Client: The target is a 4Fe-4S Mo/W bis-MGD-type domain-containing protein from Bacillota, possibly just one domain.

Target sequence: MTCIVCPNGCRLTVTGTGENIQVEGALCKKGIDFAVNELTRPMRSLTSTVRTVFPDMPRLPVKTRGEIPKGNMLDAMKIIRRALVTERLKTGDVVIKDVFGTDIVATATM

Starting minibinder: QRFFDDFLRNGMGEYFKRLFRRLHGDVDKEKLEELFDAFVELASGNGDEEDFLEFFEEEDIEEVEEALEYFEEEEDEEDAFFDVFFLLVDFLR

The predicted pose of the binder on its target:
Amino acid sequence: MTCIVCPNGCRLTVTGTGENIQVEGALCKKGIDFAVNELTRPMRSLTSTVRTVFPDMPRLPVKTRGEIPKGNMLDAMKIIRRALVTERLKTGDVVIKDVFGTDIVATATM
Amino acid sequence: QRFFDDFLRNGMGEYFKRLFRRLHGDVDKEKLEELFDAFVELASGNGDEEDFLEFFEEEDIEEVEEALEYFEEEEDEEDAFFDVFFLLVDFLR
Repeated sequence: MTCIVCPNGCRLTVTGTGENIQVEGALCKKGIDFAVNELTRPMRSLTSTVRTVFPDMPRLPVKTRGEIPKGNMLDAMKIIRRALVTERLKTGDVVIKDVFGTDIVATATM
Repeated sequence: QRFFDDFLRNGMGEYFKRLFRRLHGDVDKEKLEELFDAFVELASGNGDEEDFLEFFEEEDIEEVEEALEYFEEEEDEEDAFFDVFFLLVDFLR
């Protein structure tokens, strides 16, 4: 990868995962920090359910449209737990807007 | 523990499995059932957290532990069990 922190544009070679990340080619610590941050921001999709007012589907299955940071998945679940669906929705409809950078959408039609 | 007894006896397990297949159809059914059984045991006070954590990758352990802590502190165990289990499956290896 190419470091974009400074005008030198260092070619970085990164190996390993998590705490075992090795960065080569950096001329400065900022290039090392850049590479570590890019590799240690794991993103995940979240799947869950939202409560509804409808007896035939008490919970509507939902997912994140995109991905969210792994460390925000519990907090996203807490946000979803507080929501209530009061209208009939269809697959793809937005249930909750902008949860850690993505919308929460329905995965079933009700 | 009354919630878990009622949960198992009232067929909510089948409702839960139906919703879950809709969301996670690509997950190994056997591993899913093993995680469910293990989480029921842990929630009932019969399980060992260290053994439970072996279901998950080392990189996900911190998030799994936070989810378990949240579950233990939540007063509405019925809803919390359901939602926390869905979250745990997102980390299942």

Consultant: All structures and effects on binding here are a model's informed guesses, not measurements.

Client: In the binder, L23 rests on target P61, D83 pairs with target R51, R59 and R81, and F91 lies against target K70 and M73. How does L23A/D83G/F91L compare with the starting parent?

Consultant: It is predicted to bind comparably. A23 meets target T47, L91 keeps the old partners, and G83 loses the salt bridges, which suggests they are dispensable here.

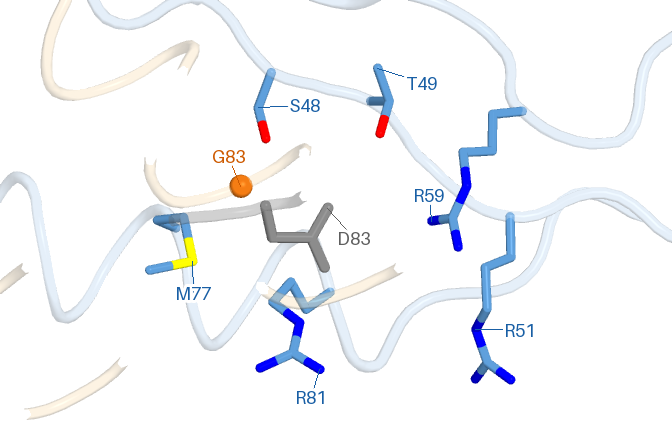
D83G near target R51, R59 and R81, with old side chains gray, new ones orange and target residues blue. Dashes in these pictures mark polar contacts in a single prediction; the text follows the consensus of the predictions, so the two can differ.

Client: Tighter or looser after R9K/N10G/L23N? Of these, only L23 has a steady partner, target P61.

Consultant: Neither, in the prediction. N23 settles against target T47, while K9 and G10 make no lasting contact.

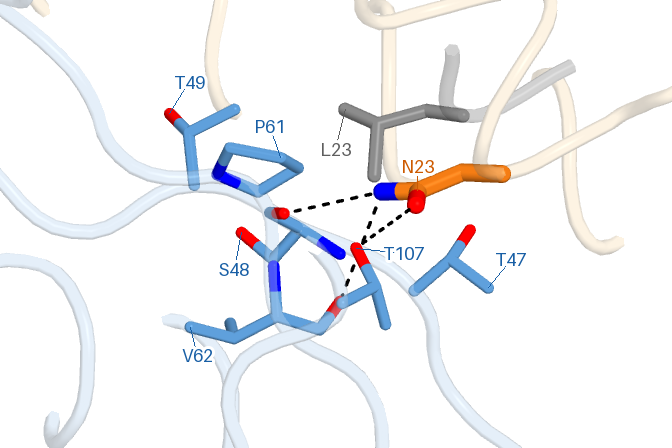
L23N near target T47 and P61.

Client: A67 grazes target L74, while Y70 covers target L74, M77, K78 and R81 and hydrogen-bonds to R81. With A67M/Y70F, would binding stay the same?

Consultant: Yes, about the same in the model. M67 still only grazes, and F70 keeps the packing without the hydrogen bond, so the ring probably matters more than the hydroxyl.

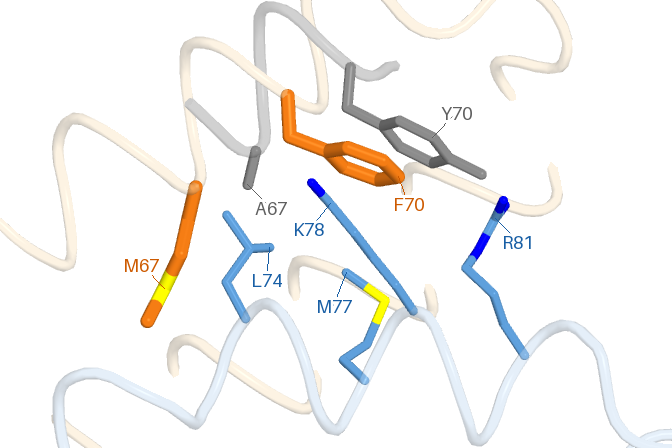
Y70F and A67M beside target L74, M77, K78 and R81.

Client: Would E59D/Y70K improve our hit? E59 pairs with target R44, and Y70 lies along the target's L74 helix.

Consultant: No, it is a large predicted setback, with no reliable pose. Lysine replaces the ring with a positive charge near target K78 and R81, a likely clash, though the shorter D59 could contribute.

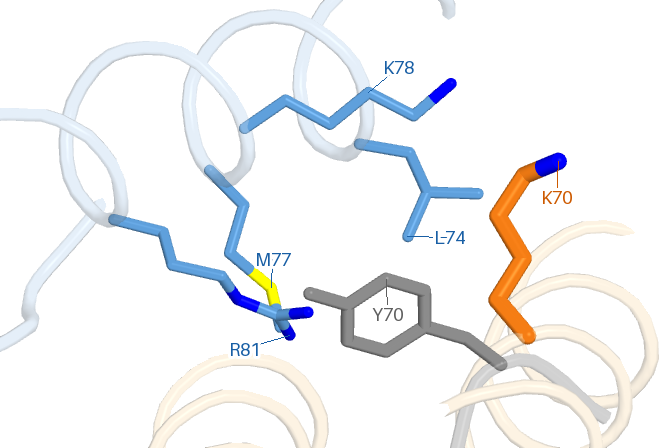
Y70K near target L74, M77, K78 and R81.

Client: Would Y70M/V84D outcompete the parent? It replaces that same ring and V84, which brushes target M77.

Consultant: No, it is expected to lose badly. The binder shifts, and although D84 pairs with target R81, M70 reaches only target L74. Lost aromatic coverage or the new charge beside a greasy patch could be responsible.

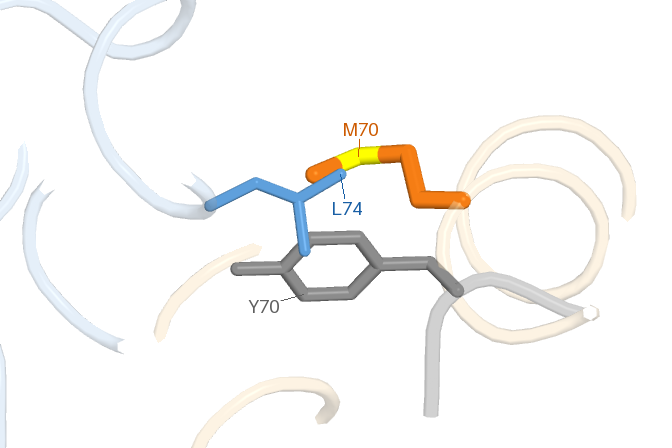
Y70M near target L74, with the parent overlaid on the mutant's pose.

Client: Would E63V/L87N/F91Y strengthen the grip? E63 pairs with target K70, L87 sits on target M73 and L74, and F91 on target K70 and M73.

Consultant: No, the predicted grip is far weaker, with no dependable placement. Polar asparagine seems ill suited to that hydrophobic surface, but the changes aren't separated.

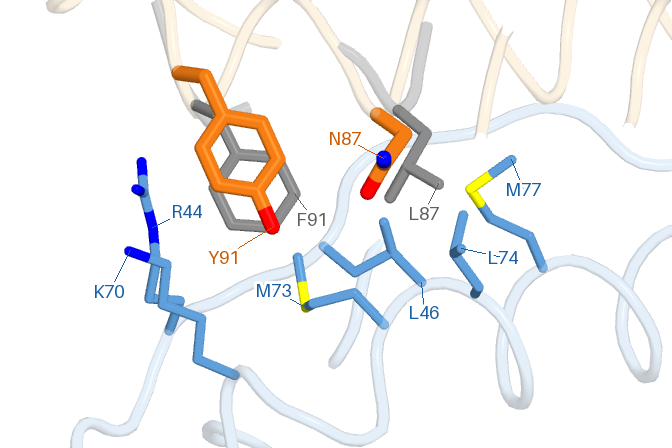
L87N and F91Y near target K70, M73 and L74.

Client: How does R9E/L19F/K29P compare? L19 skims target R59, and the other two have no steady partners.

Consultant: Computed binding is comparable. F19 reaches target M57 and P61, but that extra packing brings no evident gain.

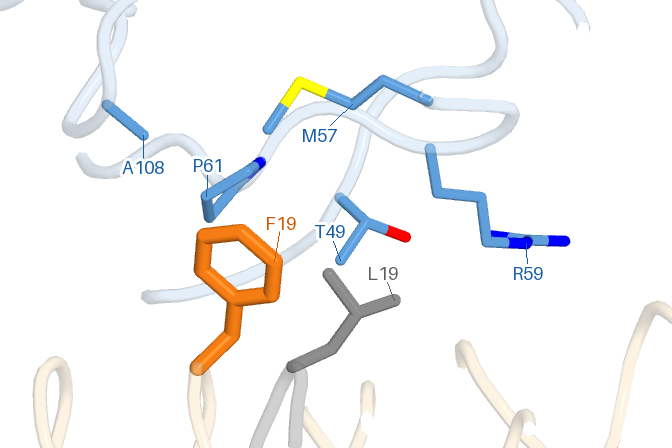
L19F near target M57, R59 and P61.

Client: Tighter or looser with D90S/F91Y? D90 touches target L46 and M73 and hydrogen-bonds to target T47's side chain and backbone. F91 rests on target K70 and M73.

Consultant: Neither, by prediction. S90 keeps the bond to T47's backbone, and Y91 stays on M73 while bonding to K70's backbone. This tolerance points toward L87N or E63V in the earlier collapse.

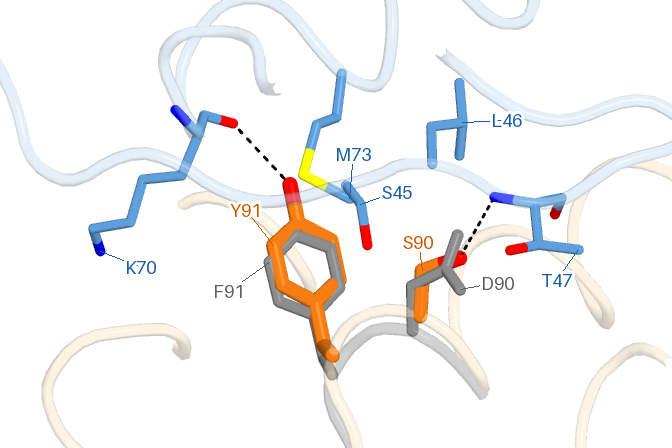
D90S and F91Y near target T47, K70 and M73.

Client: Would binding hold steady with E59K/D90Q? These replace the partners of target R44 and T47.

Consultant: Yes, the model has it unchanged. K59 loses the salt bridge, but its backbone still bonds to target K70, and Q90 keeps the bond to T47's backbone. Neither acid appears essential.

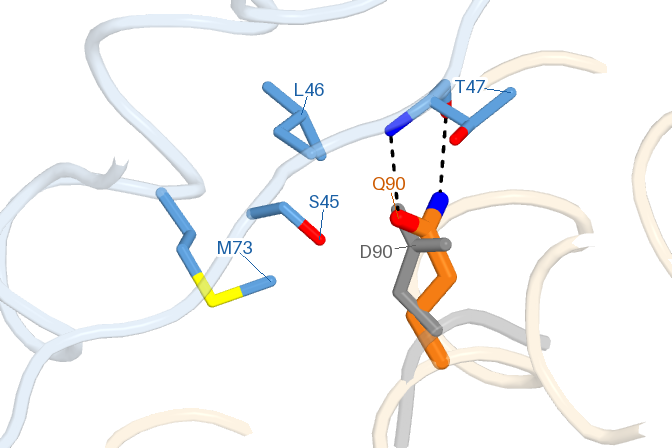
D90Q near target L46, T47 and M73.

Client: Would L23N/D90N improve our hit? L23 still sits on target P61, and D90 on target L46, T47 and M73.

Consultant: Yes, it is a predicted improvement and becomes the parent. N90 keeps the aspartate's contacts, while N23 hydrogen-bonds to target T107 and the backbones of target S48 and V62. Those bonds may help, but L23N brought no gain earlier, so neither change earns sole credit.

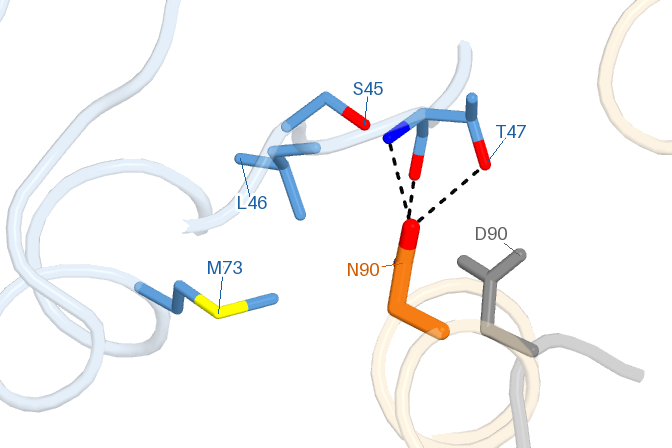
D90N near target L46, T47 and M73.

Client: Would E66K/A80E/N90W outcompete this parent? E66 grazes target L74, A80 grazes target R81, and N90 bonds to target T47.

Consultant: No, it is expected to lose heavily, and no convincing pose emerges. Tryptophan may be too bulky where smaller polar residues fit, though the charge changes could also hurt.

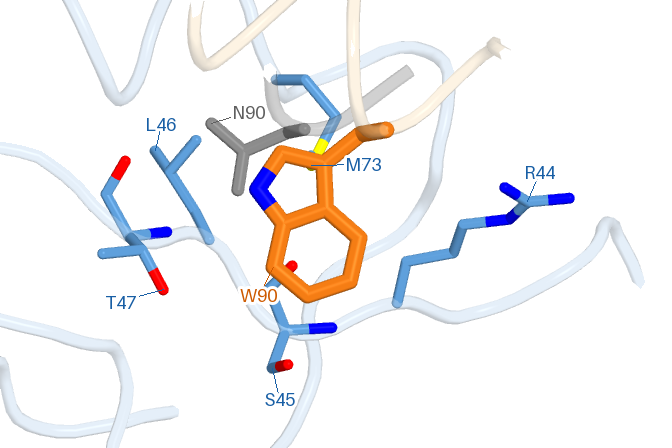
N90W near target L46, T47 and M73.

Client: Would F16N/A67E strengthen the grip? F16 lies against target R59, and A67 just reaches target L74.

Consultant: No, the modelled grip weakens greatly. N16 loses contact, E67 presses on L74, and the binder shifts, breaking its salt bridges to target R44. Lost packing or an acid against leucine may explain it.

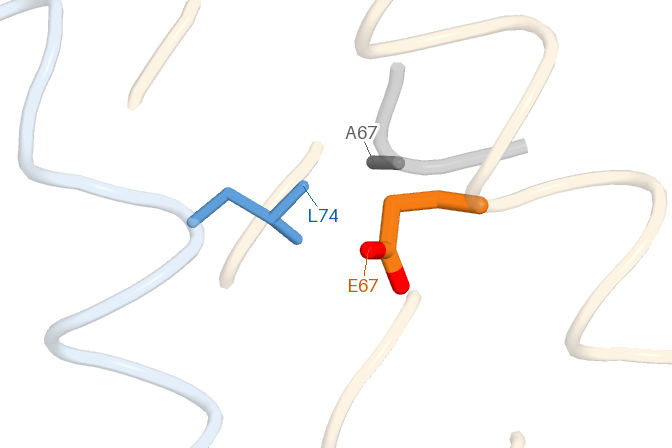
A67E beside target L74.

Client: How does R22E/N23G/F82E compare? R22 and N23 both bond to target T107, and F82 rests on target R59.

Consultant: It is predicted to bind worse. E22 and G23 largely let go, and the pose moves. E82 pairs with target R59 and R81, apparently without making up for the lost bonds and packing.

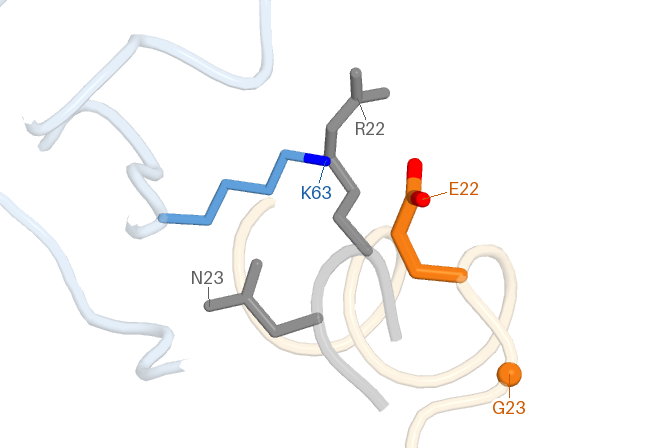
N23G and R22E near target K63, with the parent overlaid on the mutant's pose.

Client: Tighter or looser after L19F/N23L/V89A? L19 touches target P61, N23 bonds to target S48, V62 and T107, and V89 has no steady partner.

Consultant: Neither, as modelled. F19 and L23 both lean on target T47, so packing may stand in for N23's hydrogen bonds.

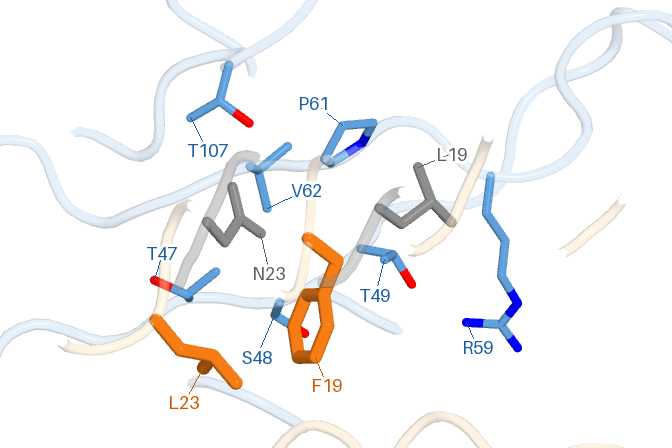
L19F and N23L near target T47, S48 and P61.

Client: With F3N/H24F/E74Q, would binding stay the same? F3 touches target P58, H24 now only skims target T47, and E74 pairs with target R81.

Consultant: No, predicted binding increases, and this becomes the parent. F24 lies against T47, N3 disengages, and Q74 hardly reaches R81, which pairs with binder D76 instead. The new ring may help, but its effect isn't isolated.

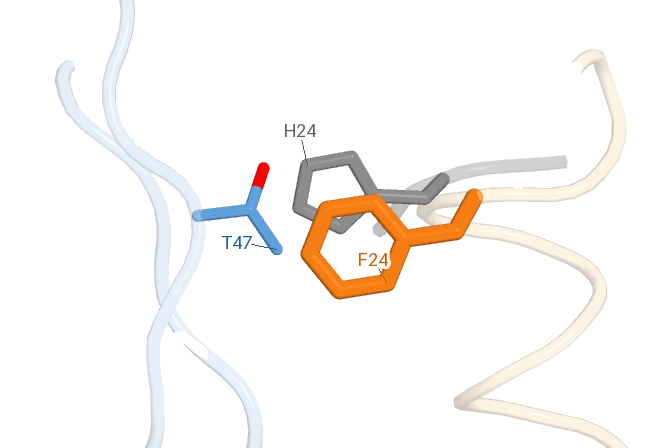
H24F beside target T47.

Client: Would E62M/E63R improve our hit? E62 has no steady partner, and E63 pairs with target K70.

Consultant: No, the prediction is a lateral move. R63 puts like charges together, but binder E59 switches from target R44 to K70, perhaps compensating.

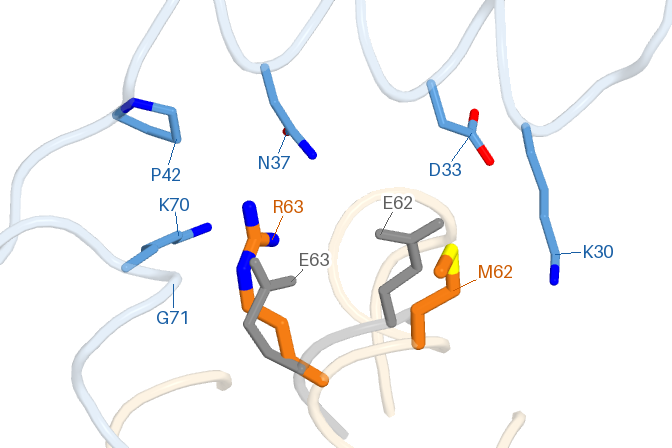
E63R and E62M with target K70 and its surroundings.

Client: Would E65D/L87K outcompete the parent? E65 makes no lasting contact, while L87 nestles against target M73, L74 and M77.

Consultant: No, it is expected to lose by far, with no trustworthy pose. A charge on that hydrophobic patch is the likely cause, consistent with the L87N mutant.

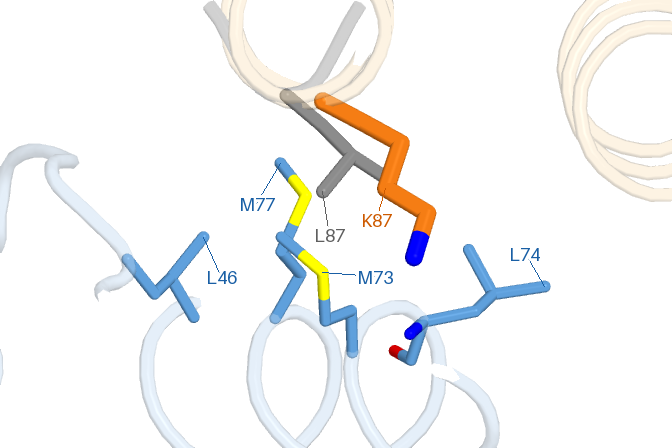
L87K near target M73, L74 and M77.

Client: Which design is best overall?

Consultant: The one carrying F3N/L23N/H24F/E74Q/D90N, predicted to bind far better than the start, with a confidently modelled interface.

Final sequence: QRNFDDFLRNGMGEYFKRLFRRNFGDVDKEKLEELFDAFVELASGNGDEEDFLEFFEEEDIEEVEEALEYFEEQEDEEDAFFDVFFLLVNFLR

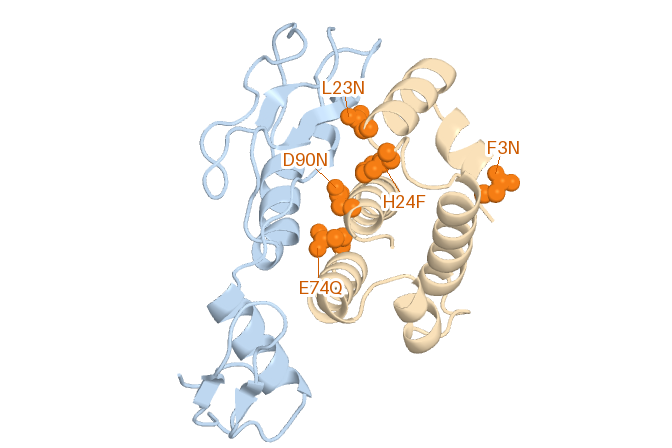
The final complex, with the target pale blue, the binder pale orange and changed side chains as orange spheres.

Client: What does this target want from a binder?

Consultant: The predictions favor hydrophobic coverage of the target helix bearing M73, L74 and M77, with an aromatic ring at binder position 70, leucine at 87, and phenylalanine, leucine or tyrosine at 91. Around target T47, they favor a modest polar residue at 90 that bonds to the backbone, with N23 and F24 packing alongside. Binder acids such as E59, D60, E63, D79 and D83 complement target R44, R59, K70 and R81, although several appear replaceable.

The predictions argue against polar or charged residues at 87, losing the ring at 70, great bulk at 90, and trading nonpolar residues at 16, 67, 82 or 84 for polar ones. Each warning comes from mutants with several changes, so individual blame remains an inference.